# A helical minibinder against the copper A domain of cytochrome oxidase

The starting design was an 88-residue minibinder modelled against a bacterial protein containing the copper A binding domain of cytochrome oxidase subunit II.

Target sequence: MSKDPNATLKQEDTKVVRTGNKVEIWMTVIRSHFYPEQVKVKKGDHVIWHLTSLERARDATHGFALSGYNINLSIEPGKTETIEFDATQAGTYTYFCTEFCSALHLEMLGYFLVEP

Starting binder: QPFLDPDSRAWLYAQIRQLRRAINQSGLSRADADALKRSLRRARRRLNADRDANAEQGSITIDEFEVARRMLIRVARAQERLARRAAQ

A model of the two together, with the target as the first chain:
Amino acid sequence: MSKDPNATLKQEDTKVVRTGNKVEIWMTVIRSHFYPEQVKVKKGDHVIWHLTSLERARDATHGFALSGYNINLSIEPGKTETIEFDATQAGTYTYFCTEFCSALHLEMLGYFLVEP
Amino acid sequence: QPFLDPDSRAWLYAQIRQLRRAINQSGLSRADADALKRSLRRARRRLNADRDANAEQGSITIDEFEVARRMLIRVARAQERLARRAAQ
């Protein structure tokens, strides 16, 4: 049995799971994209967001920022970072990589939709 | 057409600044750097025109955001290709 949380999450294992007003997001991060590239929740949902880097090289740190919710963090290769917040404001927001390193950085973007 | 939050347009402007910095640091010929910078200015003019056209909305649509982002990706890819050639 693996003790490393990152050992069980692969790109095909990404998911968004709702339980009542709780939405749990399992997202992978690589140099070319966030997966999934779109997440939809409802205003008032409690969001738990797990971001797992699939990178193996030690110089492949990725950033994650979510516009409108003042969220910004770094994700080291092979690690999972977890954020938790309430989706209090309806609208359409972007999540993107804050670590500029290549043209692929600009492809690392997704949409966070908060329905009224 | 849904409008994105205001930080999304700010992000695009920040990417233009970062790309300009990368071009300046790439060791490219003056001609190649100038060509890439002209492409960046074209993207910036498009963003400015969208900002002015949507001043009351204060935001950018998803469609226009994606057009601008794709323009910047093309510049970034060209910069990387030219930088690799200059190193040979």

The binder presented its N-terminal loop and helices 1 and 3. The loop lay along the target strand carrying Thr92, Tyr93 and Thr94, beside target Ser67. Helix 1 crossed target Phe96 and Leu109 toward Phe100, while helix 3 ran from target Tyr111 to the helical patch of Ala103, Leu106 and Glu107.

All structures were computed, and calculation rather than experiment decided whether a mutation strengthened, weakened or maintained binding. Each round modified the current lead, initially the starting design.

## The N-terminal loop and the face of helix 3

Round 1 made L4W/D7A/E80P. Binder Leu4 had rested on target Thr92, Tyr111 and Thr94, Asp7 had grazed Ser67 and Gly68, and Glu80 had hydrogen-bonded to the Ala103 backbone. Predicted affinity decreased sharply, and the binder could not be placed reliably. Proline may have disrupted helix 3, or tryptophan may have crowded the target strand.

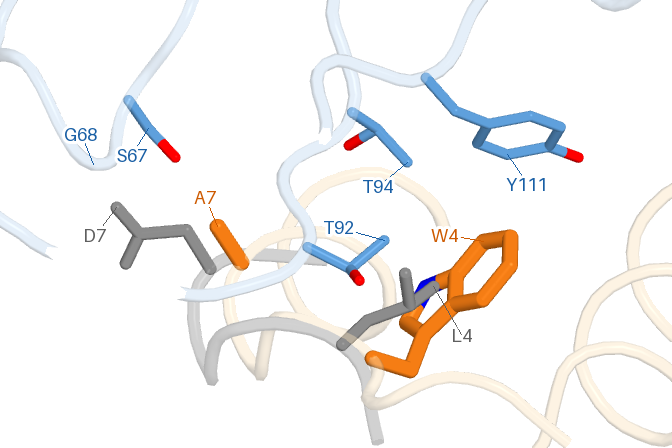
L4W and D7A near target Ser67, Thr92 and Tyr111, with old side chains in gray, new ones in orange and target residues in blue. Here and below, any dashes link polar atoms that lie close in one sampled model; the text goes by what most predictions agree on, which may be fewer bonds.

Round 2 tried L19V/I73K/A76W. Binder Leu19 had touched target Phe100, Ile73 had lain across Leu106 and Glu107, and Ala76 had met Ala103. The variant was a poorer predicted binder. Lys73 formed a salt bridge with target Glu107 and Trp76 stayed on Ala103, but Val19 and Glu80 lost their partners. The bulky indole perhaps pushed the end of helix 3 away.

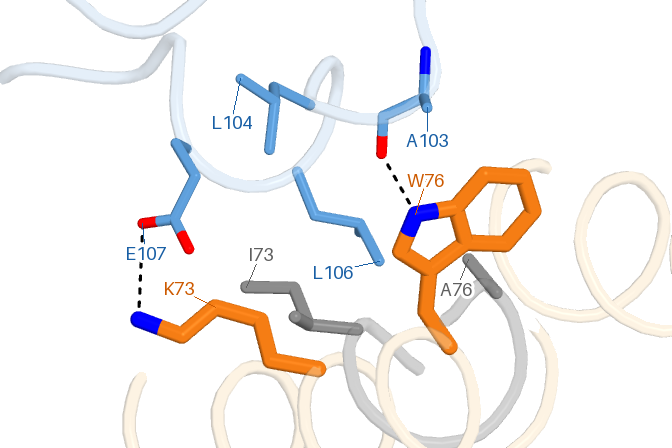
A76W and I73K beside target Ala103, Leu106 and Glu107.

Round 3 introduced D5Y/R69H/I73V. Binder Asp5 had hydrogen-bonded to target Ser67 and, backbone to backbone, to Thr92. Arg69 had bonded to the backbone of target Leu106, which Ile73 also touched. The set was predicted to be tolerated, without displacing the current lead. Tyr5 and His69 preserved those backbone bonds, which may explain the tolerance, and Val73 still met target Glu107. The bonds from position 5 to target Ser67 and from Ser8 to target Thr94 disappeared at no net cost.

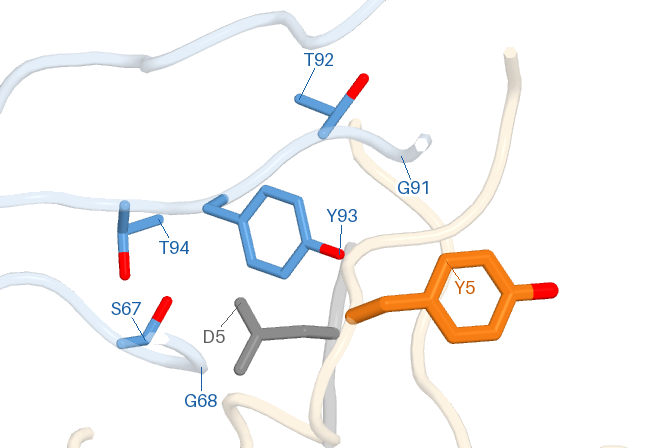
D5Y among target Ser67, Thr92 and Tyr93.

Round 4 combined P2Y/F65H/A76W. Binder Pro2 had skimmed target Thr92, Phe65 had covered Thr94 and Leu109, and Ala76 had faced Ala103. This came out far behind in the prediction, with no dependable binding geometry. Polar histidine may have suited the Leu109 surface poorly, and Trp76 was again a suspect.

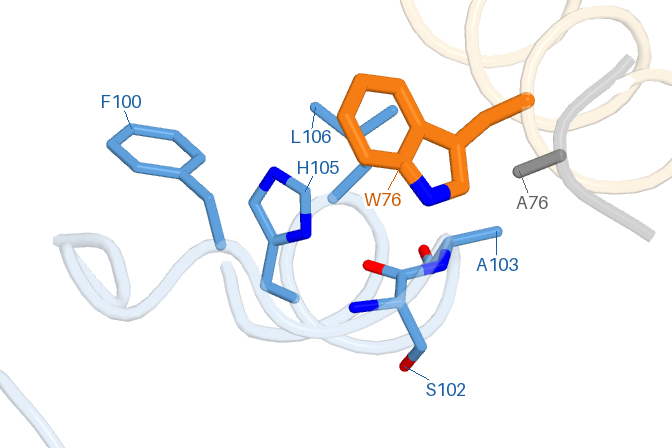
A76W near target Ser102, Ala103 and Leu106.

Round 5 made L4V/D7E/A78R. Binder Leu4 had sat on the target strands and Asp7 at the edge of the Ser67 loop, while Ala78 had no consistent partner. Predicted affinity was essentially unchanged, and the mutations were not kept. Val4 only brushed target Thr92, Glu7 reached Ser67 and hydrogen-bonded to the Gly68 backbone, and Arg78 stayed out of the interface. Glutamate's extra reach may have offset the lost leucine packing.

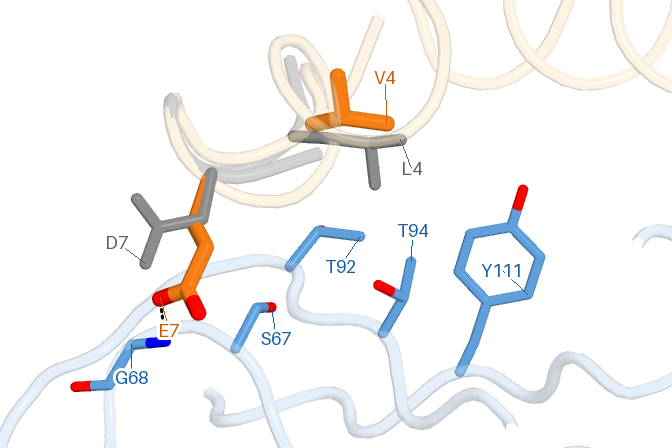
L4V and D7E with target Ser67, Gly68, Thr92 and Tyr111.

## Around the target's Phe100 loop and helical patch

Round 6 tested F3L/S8P/L19K. Binder Phe3 had lightly touched target Thr92, Ser8 had hydrogen-bonded to Thr94, and Leu19 had leaned on Phe100. The combination was predicted to be damaging and gave no trustworthy complex. Proline removes the hydroxyl and could have distorted helix 1, while lysine put a charge at a hydrophobic contact, so either might have been responsible.

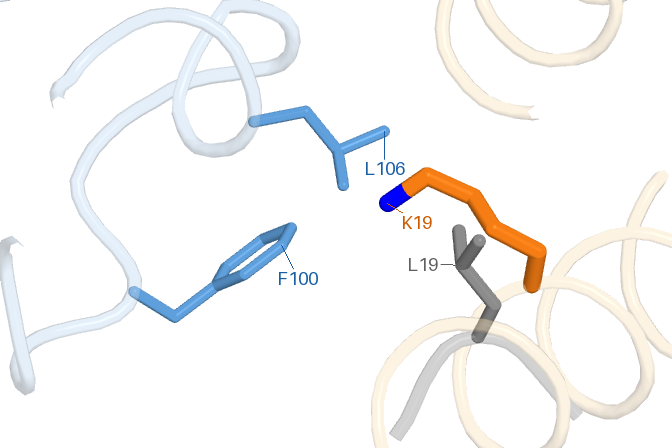
L19K beside target Phe100 and Leu106.

Round 7 made D5L/A76S/E80Q. Binder Asp5 had engaged target Ser67, Thr92 and Tyr93, while Ala76 and Glu80 had held Ala103. Predicted affinity decreased. Leu5 retained only target Tyr93, Ser76 made glancing contacts, and Gln80 touched Ala103 without bonding to its backbone. Losing hydrogen bonds at both ends of the interface was the likely cost.

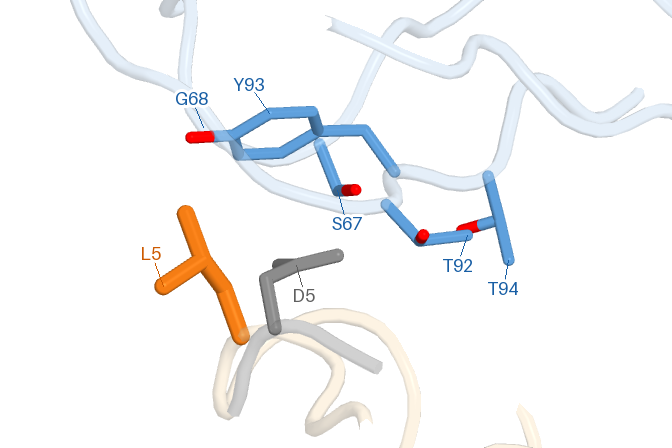
D5L near target Ser67, Thr92 and Tyr93.

Round 8 brought A22S/R69L/A76R. Binder Ala22 had touched target Phe100, Arg69 had bonded to the Leu106 backbone, and Ala76 had abutted Ala103. The variant came out behind in the prediction, its placement uncertain. A leucine side chain cannot supply the bond that arginine and histidine made, and position 76 may have lacked room for arginine.

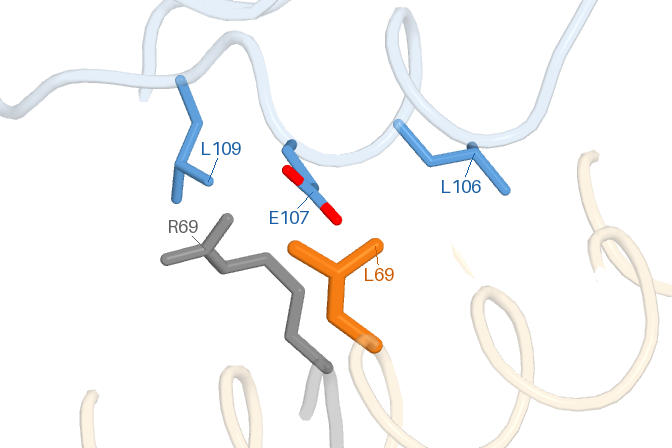
R69L facing target Leu106, Glu107 and Leu109.

Round 9 tried D5I/Q15V/A76G. Binder Asp5 had paired with target Thr92, Gln15 had hydrogen-bonded to His105 and touched Leu106, and Ala76 had rested on Ala103. This was a much poorer predicted binder, with no reliable model to inspect. Valine and glycine both favor helices less than the residues they replaced, so the binder's fold may have suffered along with its contacts.

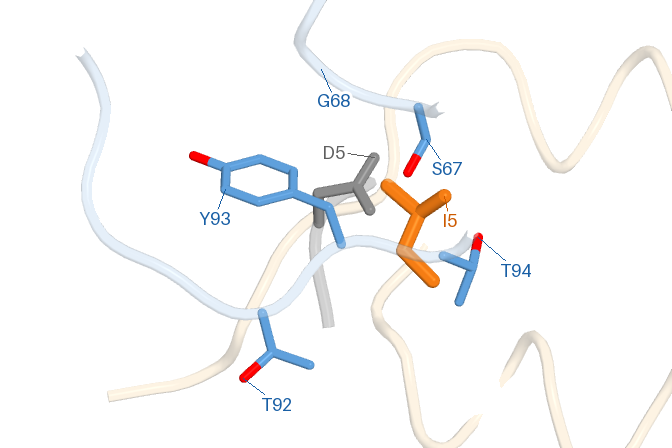
D5I beside target Ser67, Thr92 and Tyr93.

Round 10 made Q18L/E66F/R77E. Binder Gln18 had lain against target Phe100, Glu66 had hydrogen-bonded to Tyr111, and Arg77 had formed a salt bridge with Glu107. Predicted affinity decreased steeply, and no convincing arrangement emerged. Repulsion between Glu77 and target Glu107 was a plausible cause, as was removal of the polar partner for Tyr111.

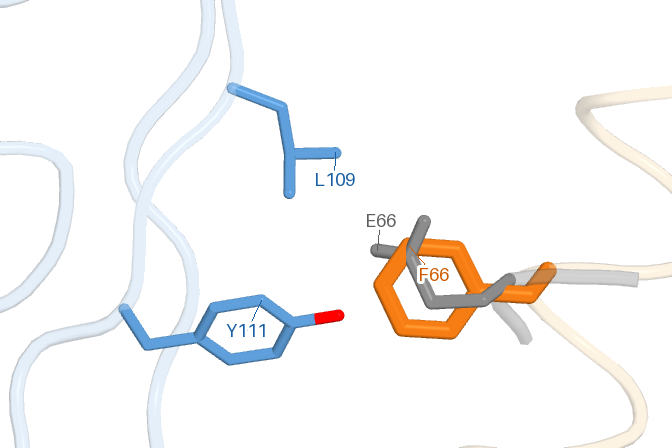
E66F next to target Leu109 and Tyr111.

Round 11 introduced I73R/A78E/E80A. Binder Ile73 had covered target Leu106 and Glu107, Ala78 had been unengaged, and Glu80 had bonded to Ala103. The set was predicted to be damaging. Arg73 paired with target Glu107 but left Leu106, neither Glu78 nor Ala80 held a contact, and binder Asp5 lost its backbone bond to Thr92. As in round 2, a new salt bridge apparently could not repay the losses around it.

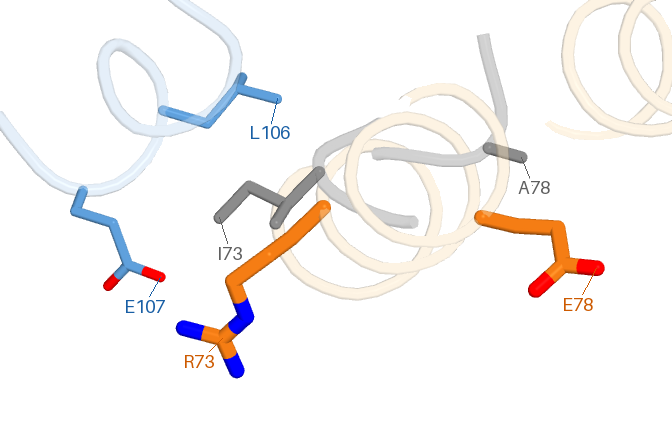
I73R and A78E with target Leu106 and Glu107.

## The strand surface and the target loops beside it

Round 12 combined L4V/D7E/Q18F. Binder Leu4 had contacted target Thr92, Thr94 and Tyr111, Asp7 had skirted Ser67 and Gly68, and Gln18 had met Phe100. Predicted affinity increased, and this became the current lead. Val4 made only light contact, Glu7 lay against target Ser67, and Phe18 settled on Cys101, although binder Gln15 lost its bond to His105. Since L4V/D7E had been neutral alongside A78R, Phe18 may have made the difference, unless Arg78 had masked a benefit from that pair.

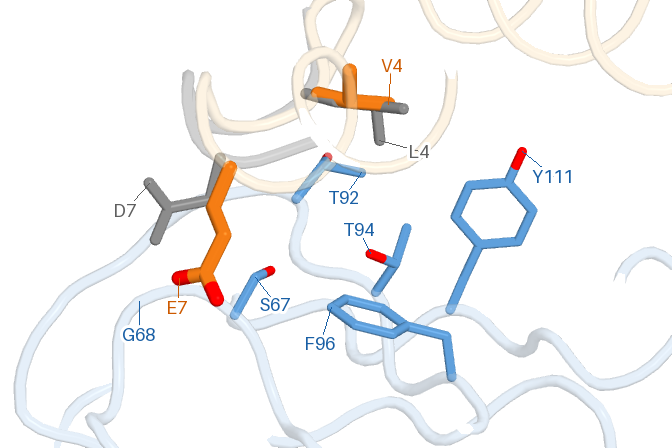
L4V and D7E near target Ser67, Thr92, Thr94 and Tyr111.

Round 13 applied S8N/F18W/F65L to the new lead. Binder Ser8 had hydrogen-bonded to target Ser67 and Thr94, Phe18 had touched Cys101, and Phe65 had spanned Thr94 and Leu109. The variant came out far behind in the prediction. Asn8 kept target Thr94 but not Ser67, Trp18 moved to Phe100 and Ser102, and Leu65 shifted to Tyr111. Lost aromatic packing at position 65 may have outweighed the hydrogen bonds gained by binder Asp5 and Gln15.

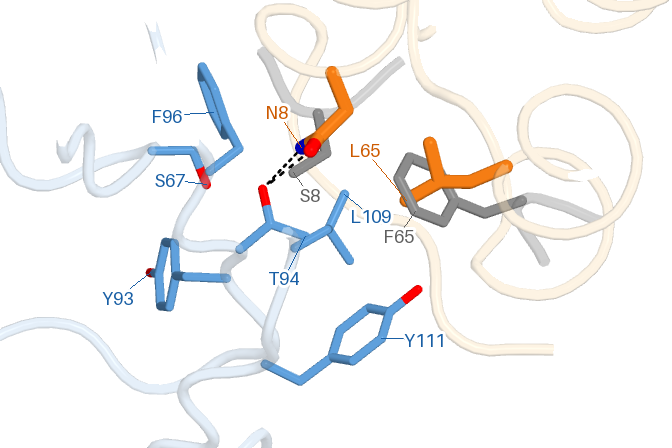
S8N and F65L against target Ser67, Thr94, Leu109 and Tyr111.

Round 14 made P2R/F18Q/I62V. Binder Pro2 had no lasting contact in the current lead, Phe18 had sat on target Cys101, and Ile62 had rested on Thr92 and Tyr111. The result was a much better predicted binder and became the current lead. Arg2 just reached target Thr92 and Leu113, the restored Gln18 grazed Phe100 and Cys101, and Val62 kept isoleucine's partners. Binder Ser8 gained a bond to the target Thr94 backbone, while Trp11 and Leu72 came off Leu106. The smaller valine perhaps let the binder settle closer to the strands, but the contacts did not readily explain so large a gain.

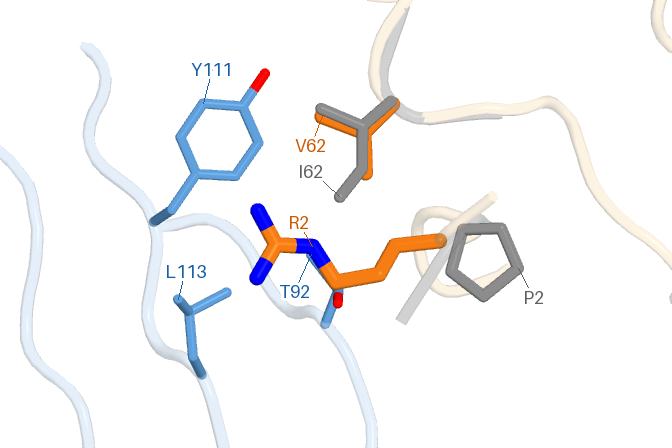
I62V and P2R beside target Thr92, Tyr111 and Leu113.

Round 15 tested F3Y/V4Y/F65L. Binder Phe3 and Val4 had brushed target Thr92, while Phe65 had by now covered Thr94, Leu109 and Tyr111. Predicted affinity decreased greatly, leaving the binding mode unresolved. This second large loss involving F65L suggested that the ring mattered, though the tyrosines might also have crowded the loop.

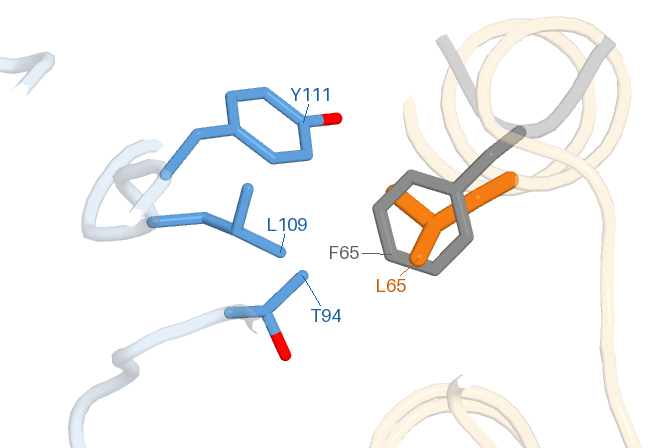
F65L over target Thr94, Leu109 and Tyr111.

Round 16 tried V4S/E7H/W11Y. Binder Val4 had skimmed target Thr92 and Tyr111, Glu7 had touched Ser67 and bonded to the Gly68 backbone, and Trp11 had lain on Phe96 and Leu109. The set was predicted to be severely damaging. Tyr11 kept tryptophan's partners, but His7 held only target Ser67. The backbone pairing with target Thr92 passed from Asp5 to Ser4, Phe3 moved onto the strand, and Ser8 lost its bonds to Ser67 and the Thr94 backbone. The binder's loop seemed to have slipped into a less favorable register.

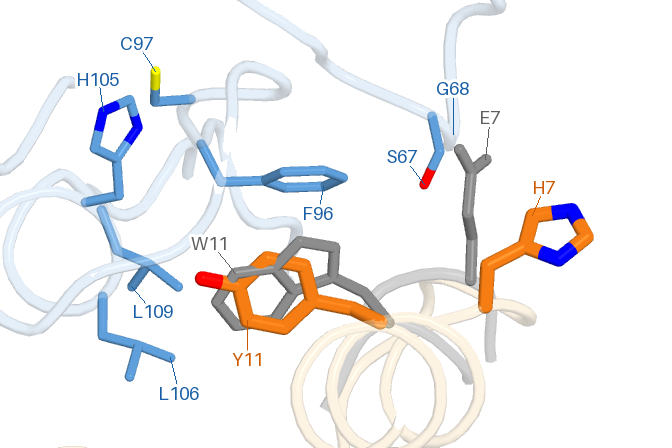
W11Y and E7H near target Ser67, Gly68, Phe96 and Leu109.

## The interface as a whole

The best design came from round 14. It differed from the start by P2R/L4V/D7E/I62V and was a far better predicted binder, with a confidently modelled interface.

Final binder: QRFVDPESRAWLYAQIRQLRRAINQSGLSRADADALKRSLRRARRRLNADRDANAEQGSITVDEFEVARRMLIRVARAQERLARRAAQ

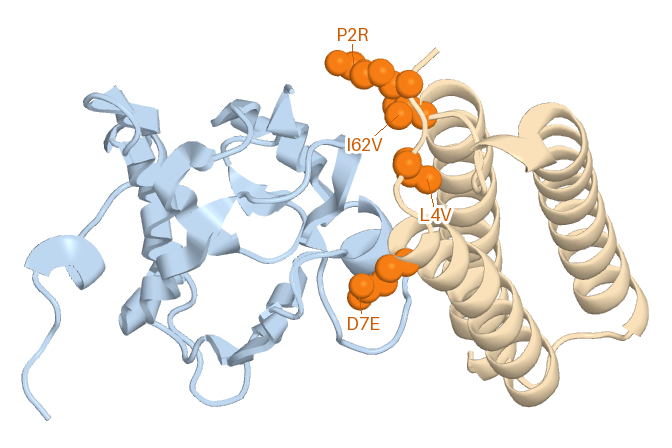
The final complex, with the target in pale blue, the binder in pale orange and the side chains that differ from the start as orange spheres.

Because mutations always came in groups, the preferences of single positions remain inferences. Along the target's Thr92 to Thr94 strand and Ser67 loop, the predictions favored a polar network: binder position 5 paired by its backbone with Thr92, a small hydroxyl at position 8, and a glutamate at 7 reaching Gly68. Over target Phe96, Leu109 and Tyr111, they favored the binder's aromatic Trp11 and Phe65, with Glu66 as a hydrogen-bond partner and compact valines at 4 and 62.

Against the target's helical patch, the predictions favored a hydrogen-bond donor at binder position 69, an aliphatic side chain at 73, alanine at 76, a positive charge at 77 opposite Glu107, and glutamate at 80 for the Ala103 backbone. They disfavored combinations that put proline in a helix, replaced Phe65, Ala76 or Glu80, placed a positive charge at 73, reversed the charge at 77, or shifted the register of the N-terminal loop.